A surface that sets acidic side chains beside exposed hydrophobic ones poses a double problem: a binder must cover the greasy parts while compensating any charges it shields from water. The target, a STAS/SEC14 domain-containing protein from Desulfobulbales, presents such a site, built mostly from helices. All structures and binding effects described here come from computation rather than experiment.

The target sequence is: MDVRFDIDKEHKIITGVVSGALHRDVLLNMLAQLRIISSNNTGYNLLFDLRQTSLKSSQMHMYQVIDVLSSIVDLKEQLGDKIAHVAPDSEDRVEHALKIGALANIRGLNYEVFTDRDLAWKWLRE

The starting antibody Fv is: VH: EVQLVESGGGLVQPGGSLRLSCATSGFTENLRGMSWVRQAPGKGLVWIGEVKPRSGKTNYTPSLKDQFTISRDNAKNTLYLQMNSLRAEDTAVYYCTRPGLDKHLGPINTFKYWGQGTLVTVSS VL: DIQMTQSPSSLSASVGDRVTITCRASQDIIYFVNWYQQKPGKAPKLLIYYAHKLQSGVPSRFSGSGSGTDFTFTISSLQPEDIATYYCQQNFENPITFGQGTKLEIK

The predicted pose of the binder on its target:
């Protein structure tokens, strides 16, 4: 599992690029890094690029997703208004992402799911 | 505009087979599974299963999976339900249904769109 | 499989009454519940999704609440056109399951 952050100061966007197998502990570690980055770059919108990840549904069931989302909610005050989730372009991964988006929106996050990174980038800049 | 139209219902004898069709039109995306749901007279709704439009992957209610096969012809935008070894308890109105909302990808398995239903009667 | 248990199975109320229908899931399903209205001879109509979100075009007298295992559907002031059977449905995991329905009648 690998996570890389890119910071675009011109557009105020933090991009997290994740690769490898997803599981709860890796995502919580990524969010710990994001806490530091977003404290130094406050008010930035987020792009999570998950297109190069794999997922076994038993490892990221919605119960585990709640913990991950709680960490994002805890960062809300130092984040921008928008979070884009770019999922791999497959039916099962999109469905999983849409459930995450539903939970995120219920918790007051403006969270949108895409399969096209360029469309996500355009949305974040609007 | 979104439309779902079921056809192929009718009277069939116990042990018989029947194939239902659902003609579809007006959808703006092709990532969502389509489902069959049935309702016996005076009874509740029972989900039969779904098929994913790209992969062709199917999911079924386990007690029904040996009896029913769901498929889709993407060129014809048509969903099918093959029913085998029919029994009297399979008498029902059969609906095709699909999720959808106005946003980019909308909620899954939140059945916004329904056909009118087609009646299958299994009787001697 | 997730069982959805509705209460009551039938209900009679007067125009203007507040009507409450409950649905209990056999396991924690967070907010993944939908509510449908079905009038005789018609297909079900989606009213509420994700436990509390109102589908476009649905009157504001309809509402949903709850999380986890216990969910509530409410009609704040019953109207004559609300005679129907109401179903809850979980979309948390396959197989998709519905409650058994609640038949609502006007006194």
């Amino acid at each position: 599992m690998d996570v890389r952050f890119d910071i675009d100061k011109e557009h105020k966007i933090i991009t997290g690029v994740v690769s490898g197998a997803l599981h709860r502990d890796v995502l919580l570690n990524m969010l710990a890094q994001l806490r530091i980055i977003s404290s130094n770059n406050t008010g930035y919108n987020l792009l999570f690029d998950l297109r190069q990840t794999s997922l076994k549904s038993s490892q990221m069931h919605m119960y585990q997703v709640i913990d991950v989302l709680s960490s994002i909610v805890d960062l809300k005050e130092q984040l921008g208004d928008k979070i884009a989730h770019v999922a791999p372009d497959s039916e099962d991964r999109v469905e999983h992402a849409l459930k995450i988006g539903a939970l995120a929106n219920i918790r007051g996050l403006n969270y949108e799911v895409f399969t096209d990174r360029d469309l996500a980038w355009k949305w974040l800049r609007e | 505009e979104v439309q779902l139209v079921e056809s192929g219902g009718g009277l069939v004898q116990p042990g018989g087979s029947l194939r239902l069709s659902c003609a579809t039109s007006g959808f703006t995306e092709n990532l969502r599974g389509m489902s069959w749901v049935r309702q016996a007279p005076g009874k509740g709704l029972v989900w039969i299963g779904e098929v994913k439009p790209r992969s062709g992957k199917t999911n079924y209610t386990p007690s029904l999976k040996d009896q029913f096969t769901i498929s889709r012809d993407n060129a014809k935008n048509t969903l099918y339900l093959q029913m085998n070894s029919l029994r009297a308890e399979d008498t029902a109105v059969y609906y095709c249904t699909r999720p959808g909302l106005d946003k980019h990808l909308g909620p899954i398995n939140t059945f916004k769109y329904w056909g009118q239903g087609t009646l299958v009667t299994v009787s001697s | 499989d997730i069982q959805m248990t509705q209460s009551p199975s039938s209900l009679s109320a007067s125009v203007g009454d507040r009507v409450t229908i409950t649905c209990r899931a056999s396991q924690d399903i967070i907010y993944f519940v939908n509510w449908y209205q079905q009038k005789p001879g018609k297909a079900p109509k989606l009213l509420i999704y994700y436990a509390h979100k109102l589908q476009s075009g649905v009157p504001s007298r309809f509402s949903g609440s709850g999380s986890g295992t216990d969910f509530t559907f409410t009609i704040s002031s019953l109207q004559p056109e609300d005679i129907a059977t109401y179903y809850c449905q979980q979309n948390f995991e396959n197989p998709i399951t519905f409650g058994q329905g609640t038949k609502l009648e006007i006194k």

Antibody residues are marked HC (heavy chain) or LC (light chain) and numbered sequentially along each chain; unmarked residues belong to the target. Initially, CDR-H2 faces acidic Asp89, Glu91 and Glu95, CDR-H3 spans Leu98 and a neighbouring strand, and the light chain covers the helical surface around Met62, Tyr63 and Leu103. Each round is built on, and compared with, the best design so far.

Round 1 combines HC p.Gly33Thr, HC p.Leu105Pro, LC p.Tyr31Phe and LC p.Phe32Trp, and ranks far worse. Beforehand, HC Leu105 rests against Leu98 and Val113, LC Tyr31 against Ile106, and LC Phe32 against Met62, Lys99 and Leu103, while HC Gly33 has no stable partner. The variant cannot be placed reliably on the target. Proline may distort CDR-H3, or tryptophan may crowd its neighbours, but their effects cannot be separated.

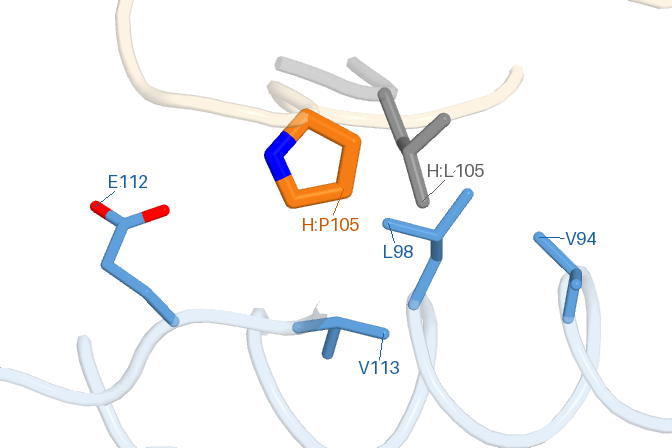
HC p.Leu105Pro is shown with the old side chain in gray, the new one in orange, and target Val94, Leu98, Glu112 and Val113 in blue. These views use one predicted model apiece and draw its polar contacts as dashes; the text follows the consensus of the predictions, so the two can differ.

In round 2, HC p.Arg54Ser sharply decreases predicted affinity. The CDR-H2 arginine forms a salt bridge with Asp89, lies against Glu91 and hydrogen-bonds to it through the backbone. With serine, no dependable binding arrangement emerges. This lone replacement suggests that the long, positive side chain anchors the loop on the acidic patch. The starting design stays.

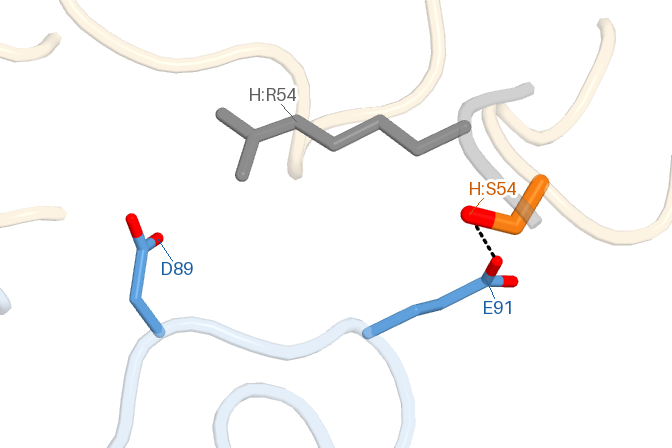
HC p.Arg54Ser appears beside target Asp89 and Glu91.

Round 3 introduces HC p.Arg32Leu, HC p.Lys103Arg, HC p.Pro107Gly and LC p.Ile30Leu, and predicted affinity increases. In CDR-L1, LC Leu30 keeps the isoleucine's contacts with Met62, Tyr63 and Ile66 and also reaches Leu103, perhaps because it branches farther from the backbone. HC Leu32 grazes Glu95 and Leu98, where arginine grazed only the latter. HC Arg103 merely brushes Glu112, the lysine's salt-bridge partner, and HC position 107 makes no lasting contact either way. Fuller hydrophobic packing is a plausible but untested cause. All four replacements are kept.

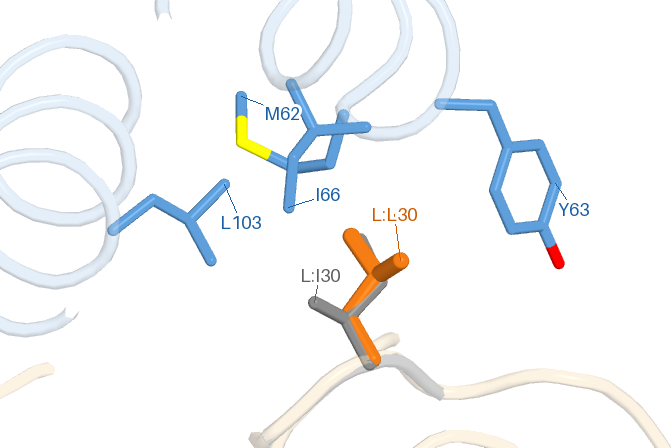
LC p.Ile30Leu is drawn with target Met62, Tyr63, Ile66 and Leu103.

With LC p.Asn91Met in round 4, the design ranks better. The CDR-L3 asparagine hardly meets Lys99, whereas the methionine hydrogen-bonds to it through its backbone. Since the side chain does not make that bond, it probably helps by positioning the loop. The replacement is carried forward.

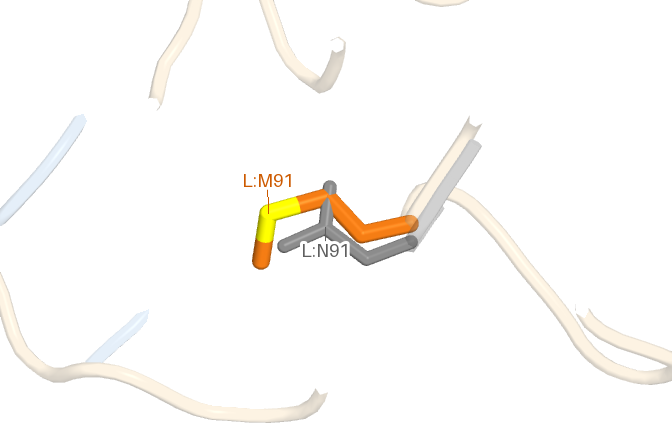
LC p.Asn91Met is shown with no target residue near enough to draw.

Round 5 makes HC p.Asn30Trp, HC p.Leu32Phe, HC p.Arg54Phe and HC p.His104Phe, and predicted affinity decreases greatly. HC Asn30, HC Leu32 and HC His104 only skim the target beforehand, but HC Arg54 holds Asp89 by a salt bridge that phenylalanine cannot form. The variant has no trustworthy placement. Losing the arginine could suffice, as in round 2, although the added aromatic bulk may also interfere.

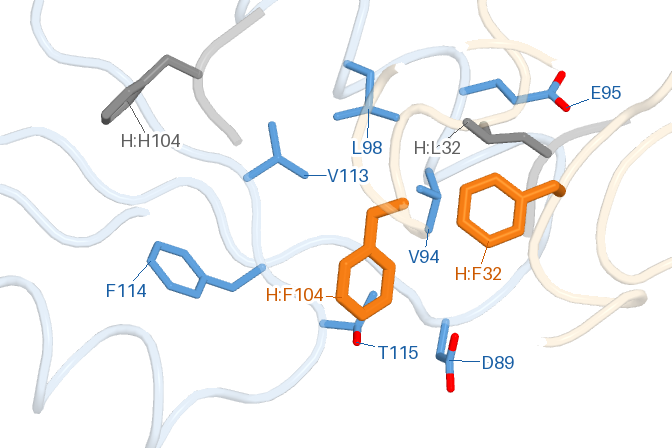
HC p.His104Phe and HC p.Leu32Phe are laid onto the earlier design's pose, near target residues including Val94, Glu95, Leu98 and Phe114.

The round 6 set, HC p.Gly33Lys, HC p.Ser55Thr, LC p.Leu30Arg and LC p.Phe92Leu, ranks far worse. LC Arg30 loses the leucine's whole hydrophobic patch, and LC Leu92 loses the phenylalanine's contacts with His61, Tyr63 and Lys99. HC Thr55 keeps a hydrogen bond to Glu91 but not the backbone one, and HC Lys33 finds no steady partner. The antibody shifts, gaining heavy-chain contacts while LC Asp28 leaves Tyr63. A charge facing nonpolar surface is a likely contributor, and the set is discarded.

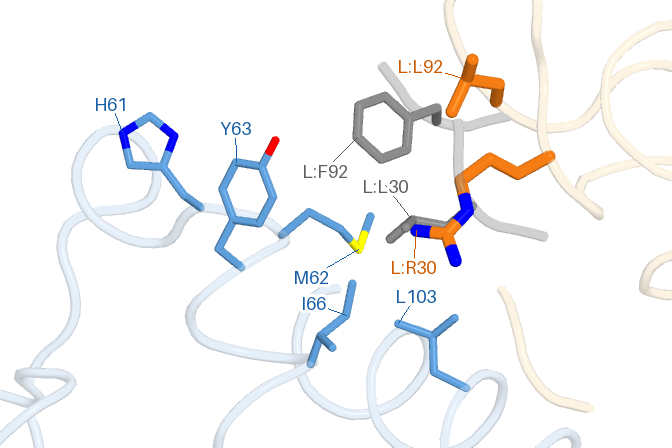
LC p.Leu30Arg and LC p.Phe92Leu appear with target His61, Met62, Tyr63, Ile66 and Leu103.

Round 7 tests LC p.Asp28Trp, which decreases predicted affinity. This CDR-L1 position retains its backbone hydrogen bond to Tyr63 but stops packing against that residue, and a new hydrogen bond from HC His104 to Glu112 does not compensate. A bigger side chain need not make more contact; the indole may simply fit poorly here.

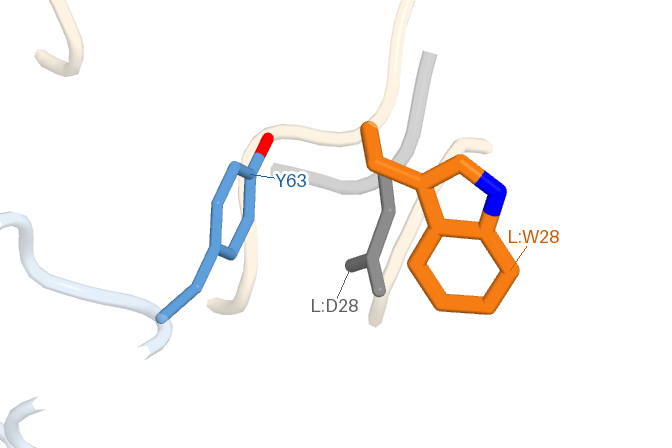
LC p.Asp28Trp is shown next to target Tyr63.

Pairing HC p.Ile108Asp with LC p.Phe32Tyr in round 8 gives a design that ranks far worse. The CDR-H3 isoleucine lies against Glu95 and Leu98, whereas aspartate holds neither, plausibly because Glu95 repels it and Leu98 offers no polar partner. LC Tyr32 keeps Met62 and Lys99 and adds a hydrogen bond to the Lys99 backbone. However, both it and LC Leu30 lose Leu103, which LC Tyr31 picks up. Either replacement could be costly, and neither is kept.

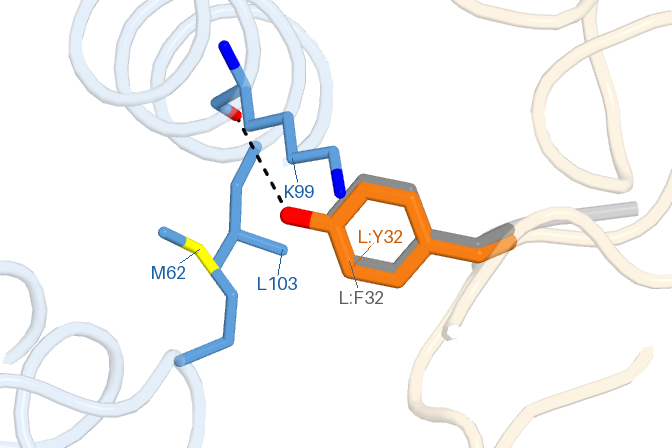
LC p.Phe32Tyr is drawn among target Met62, Lys99 and Leu103.

Round 9 brings HC p.Arg54Gly, HC p.Ser55Leu, HC p.Arg103Leu and HC p.Ile108Trp, with a large decrease in predicted affinity. These remove the side chains that bond to Asp89, Glu91 and Glu112, with which HC Arg103 forms a salt bridge in the best design so far. They also put a bulky ring where isoleucine meets Glu95 and Leu98. The resulting complex is too uncertain to read, but stripping partners from the acidic residues is a reasonable explanation.

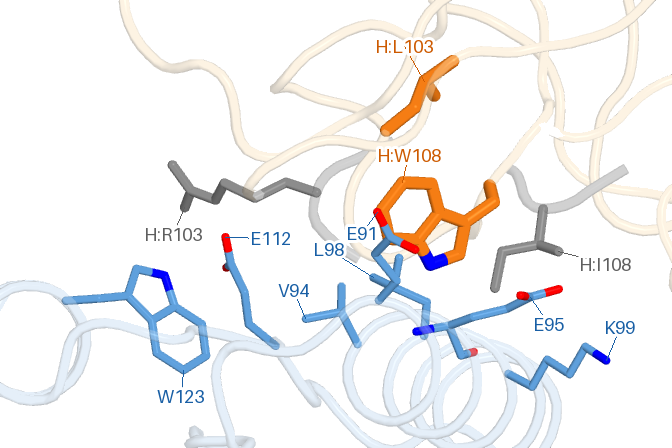
HC p.Ile108Trp and HC p.Arg103Leu appear with target residues including Glu95, Leu98, Glu112 and Trp123.

In round 10, HC p.Arg54Val, HC p.His104Met, HC p.Gly106Ile and HC p.Ile108His together rank far worse. HC Val54 keeps the backbone bond to Glu91 but has no salt bridge, and HC His108 keeps Glu95 but loses Leu98. HC Met104 gains packing on Val113, while HC Ile106, like the glycine, only grazes Leu98. Elsewhere, HC Leu101 leaves Leu98 and LC Met91 loses its bond to Lys99. The new packing apparently cannot offset these losses.

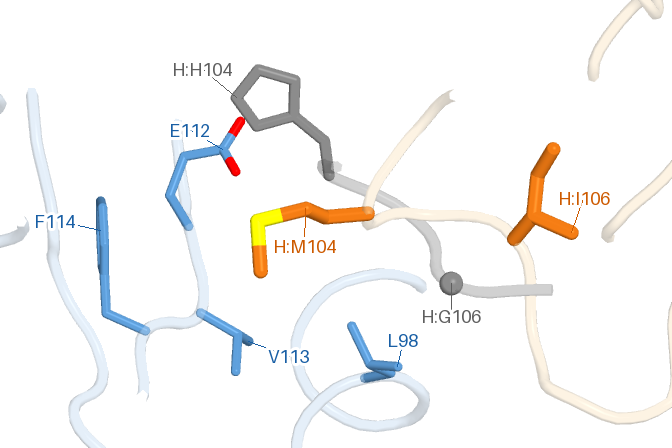
HC p.His104Met and HC p.Gly106Ile are shown near target Leu98, Glu112, Val113 and Phe114, with the old binder laid onto the new pose.

Round 11 applies HC p.Arg54Lys, HC p.Leu105Tyr, LC p.Asp28Glu and LC p.Leu30Asn, and predicted affinity decreases steeply. HC Leu105 by now only skims the target, whereas tyrosine packs against Val94, Leu98 and Val113 through Thr115, bonding backbone to backbone with Val113. Yet the antibody shifts: LC Glu28 loses Tyr63, and LC Asn30 trades the leucine's patch for Ile106. HC Lys54 keeps Glu91 but, despite its charge, misses Asp89. Rich contacts at one position can thus accompany a poorer overall fit. The round 4 design remains the best so far.

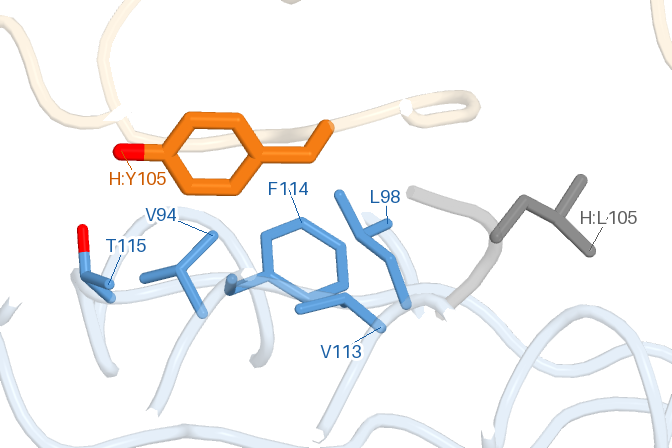
HC p.Leu105Tyr is shown near target Val94, Leu98, Val113, Phe114 and Thr115, with the old binder laid onto the new pose.

Round 12 joins HC p.Leu105Lys to LC p.Tyr31Ile, and the design ranks better. HC Lys105 turns the leucine's glancing contact with target Asn105 into a hydrogen bond from its own backbone. LC Ile31 keeps the tyrosine's contact with Ile106 and adds Leu103, suggesting that a compact aliphatic group suits this helix face. Elsewhere, HC Lys52 gains a salt bridge to Asp92, HC Arg103 bonds to the Val113 backbone, and LC Phe92 exchanges His61 for Gln59, although HC Leu31 loses Val94. Credit cannot be divided, and both replacements are kept.

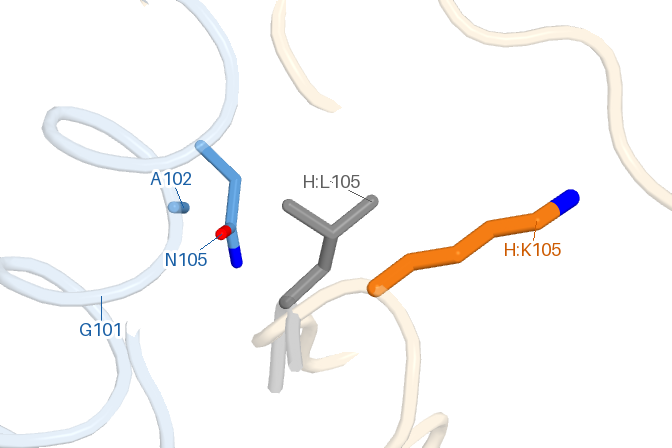
HC p.Leu105Lys is drawn beside target Gly101, Ala102 and Asn105.

With HC p.Lys52Tyr and LC p.Phe92Leu in round 13, predicted affinity decreases. HC Tyr52 still lies against Glu91, but offers only a hydrogen bond to Glu95 in place of salt bridges to Asp92 and Glu95. LC Leu92 keeps Met62 and Tyr63 while losing Gln59 and the backbone bond to Lys99. The salt bridge from HC Lys57 to Asp92 also disappears. Lost charge and reduced coverage may both matter, and the pair is dropped.

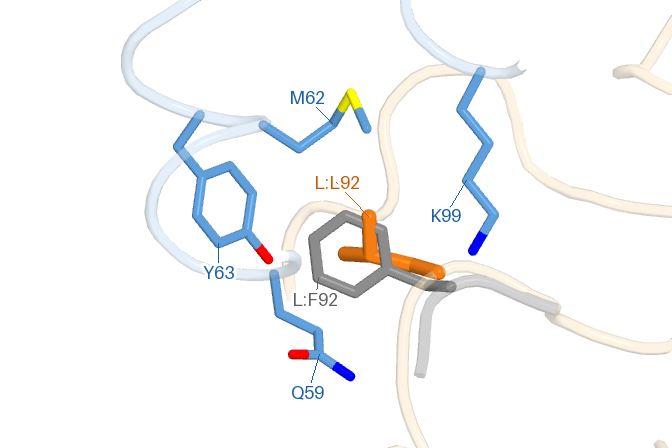
LC p.Phe92Leu appears with target Gln59, Met62, Tyr63 and Lys99.

Round 14 tries LC p.His52Ile, which leaves predicted affinity essentially unchanged. Either side chain at this CDR-L2 position rests against Ile106, so the imidazole seems dispensable. HC Leu31 regains Val94 while HC Lys52 loses Asp92. The replacement is not adopted.

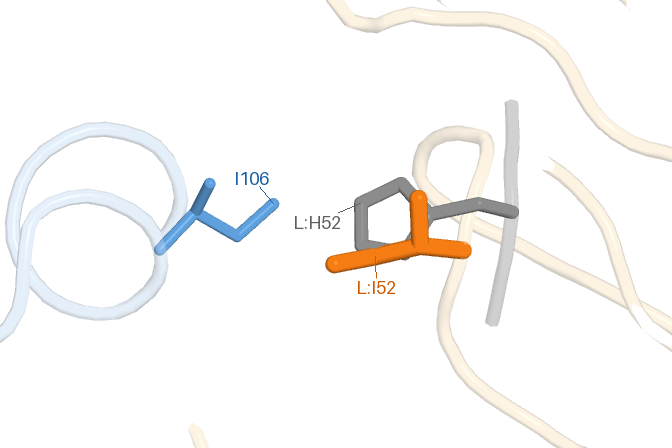
LC p.His52Ile is shown beside target Ile106.

The overall best is the round 12 design, which ranks far better than the start and has a confidently predicted interface. It carries HC p.Arg32Leu, HC p.Lys103Arg, HC p.Leu105Lys, HC p.Pro107Gly, LC p.Ile30Leu, LC p.Tyr31Ile and LC p.Asn91Met.

Its sequence is: VH: EVQLVESGGGLVQPGGSLRLSCATSGFTENLLGMSWVRQAPGKGLVWIGEVKPRSGKTNYTPSLKDQFTISRDNAKNTLYLQMNSLRAEDTAVYYCTRPGLDRHKGGINTFKYWGQGTLVTVSS VL: DIQMTQSPSSLSASVGDRVTITCRASQDILIFVNWYQQKPGKAPKLLIYYAHKLQSGVPSRFSGSGSGTDFTFTISSLQPEDIATYYCQQMFENPITFGQGTKLEIK

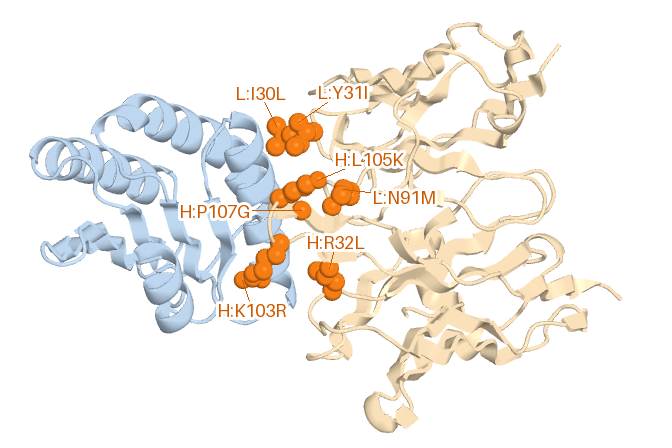
The whole final complex shows the target in pale blue, the binder in pale orange, and side chains that differ from the start as orange spheres.

Against this target, the predictions favor positive and hydrogen-bonding groups over the acidic patch: HC Arg54 at Asp89, HC Ser55 at Glu91, HC Lys52 at Asp92 and Glu95, and HC Lys57 at Asp92. Among these, only the arginine is tested alone. Over the hydrophobic helix faces, they favor aliphatic HC Ile108 at Leu98, aliphatic LC Leu30 and LC Ile31 around Leu103, and aromatic LC Phe32 and LC Phe92 around Met62, though this evidence comes from combined replacements. Single replacements support LC Met91, whose backbone bonds to Lys99, and aspartate over tryptophan at LC position 28, while LC position 52 accepts histidine or isoleucine. The predictions disfavor removing CDR-H2's positive charges, putting charged or polar groups at LC position 30 or HC position 108, and gaining contact with the strand at the expense of the helices and the acidic patch.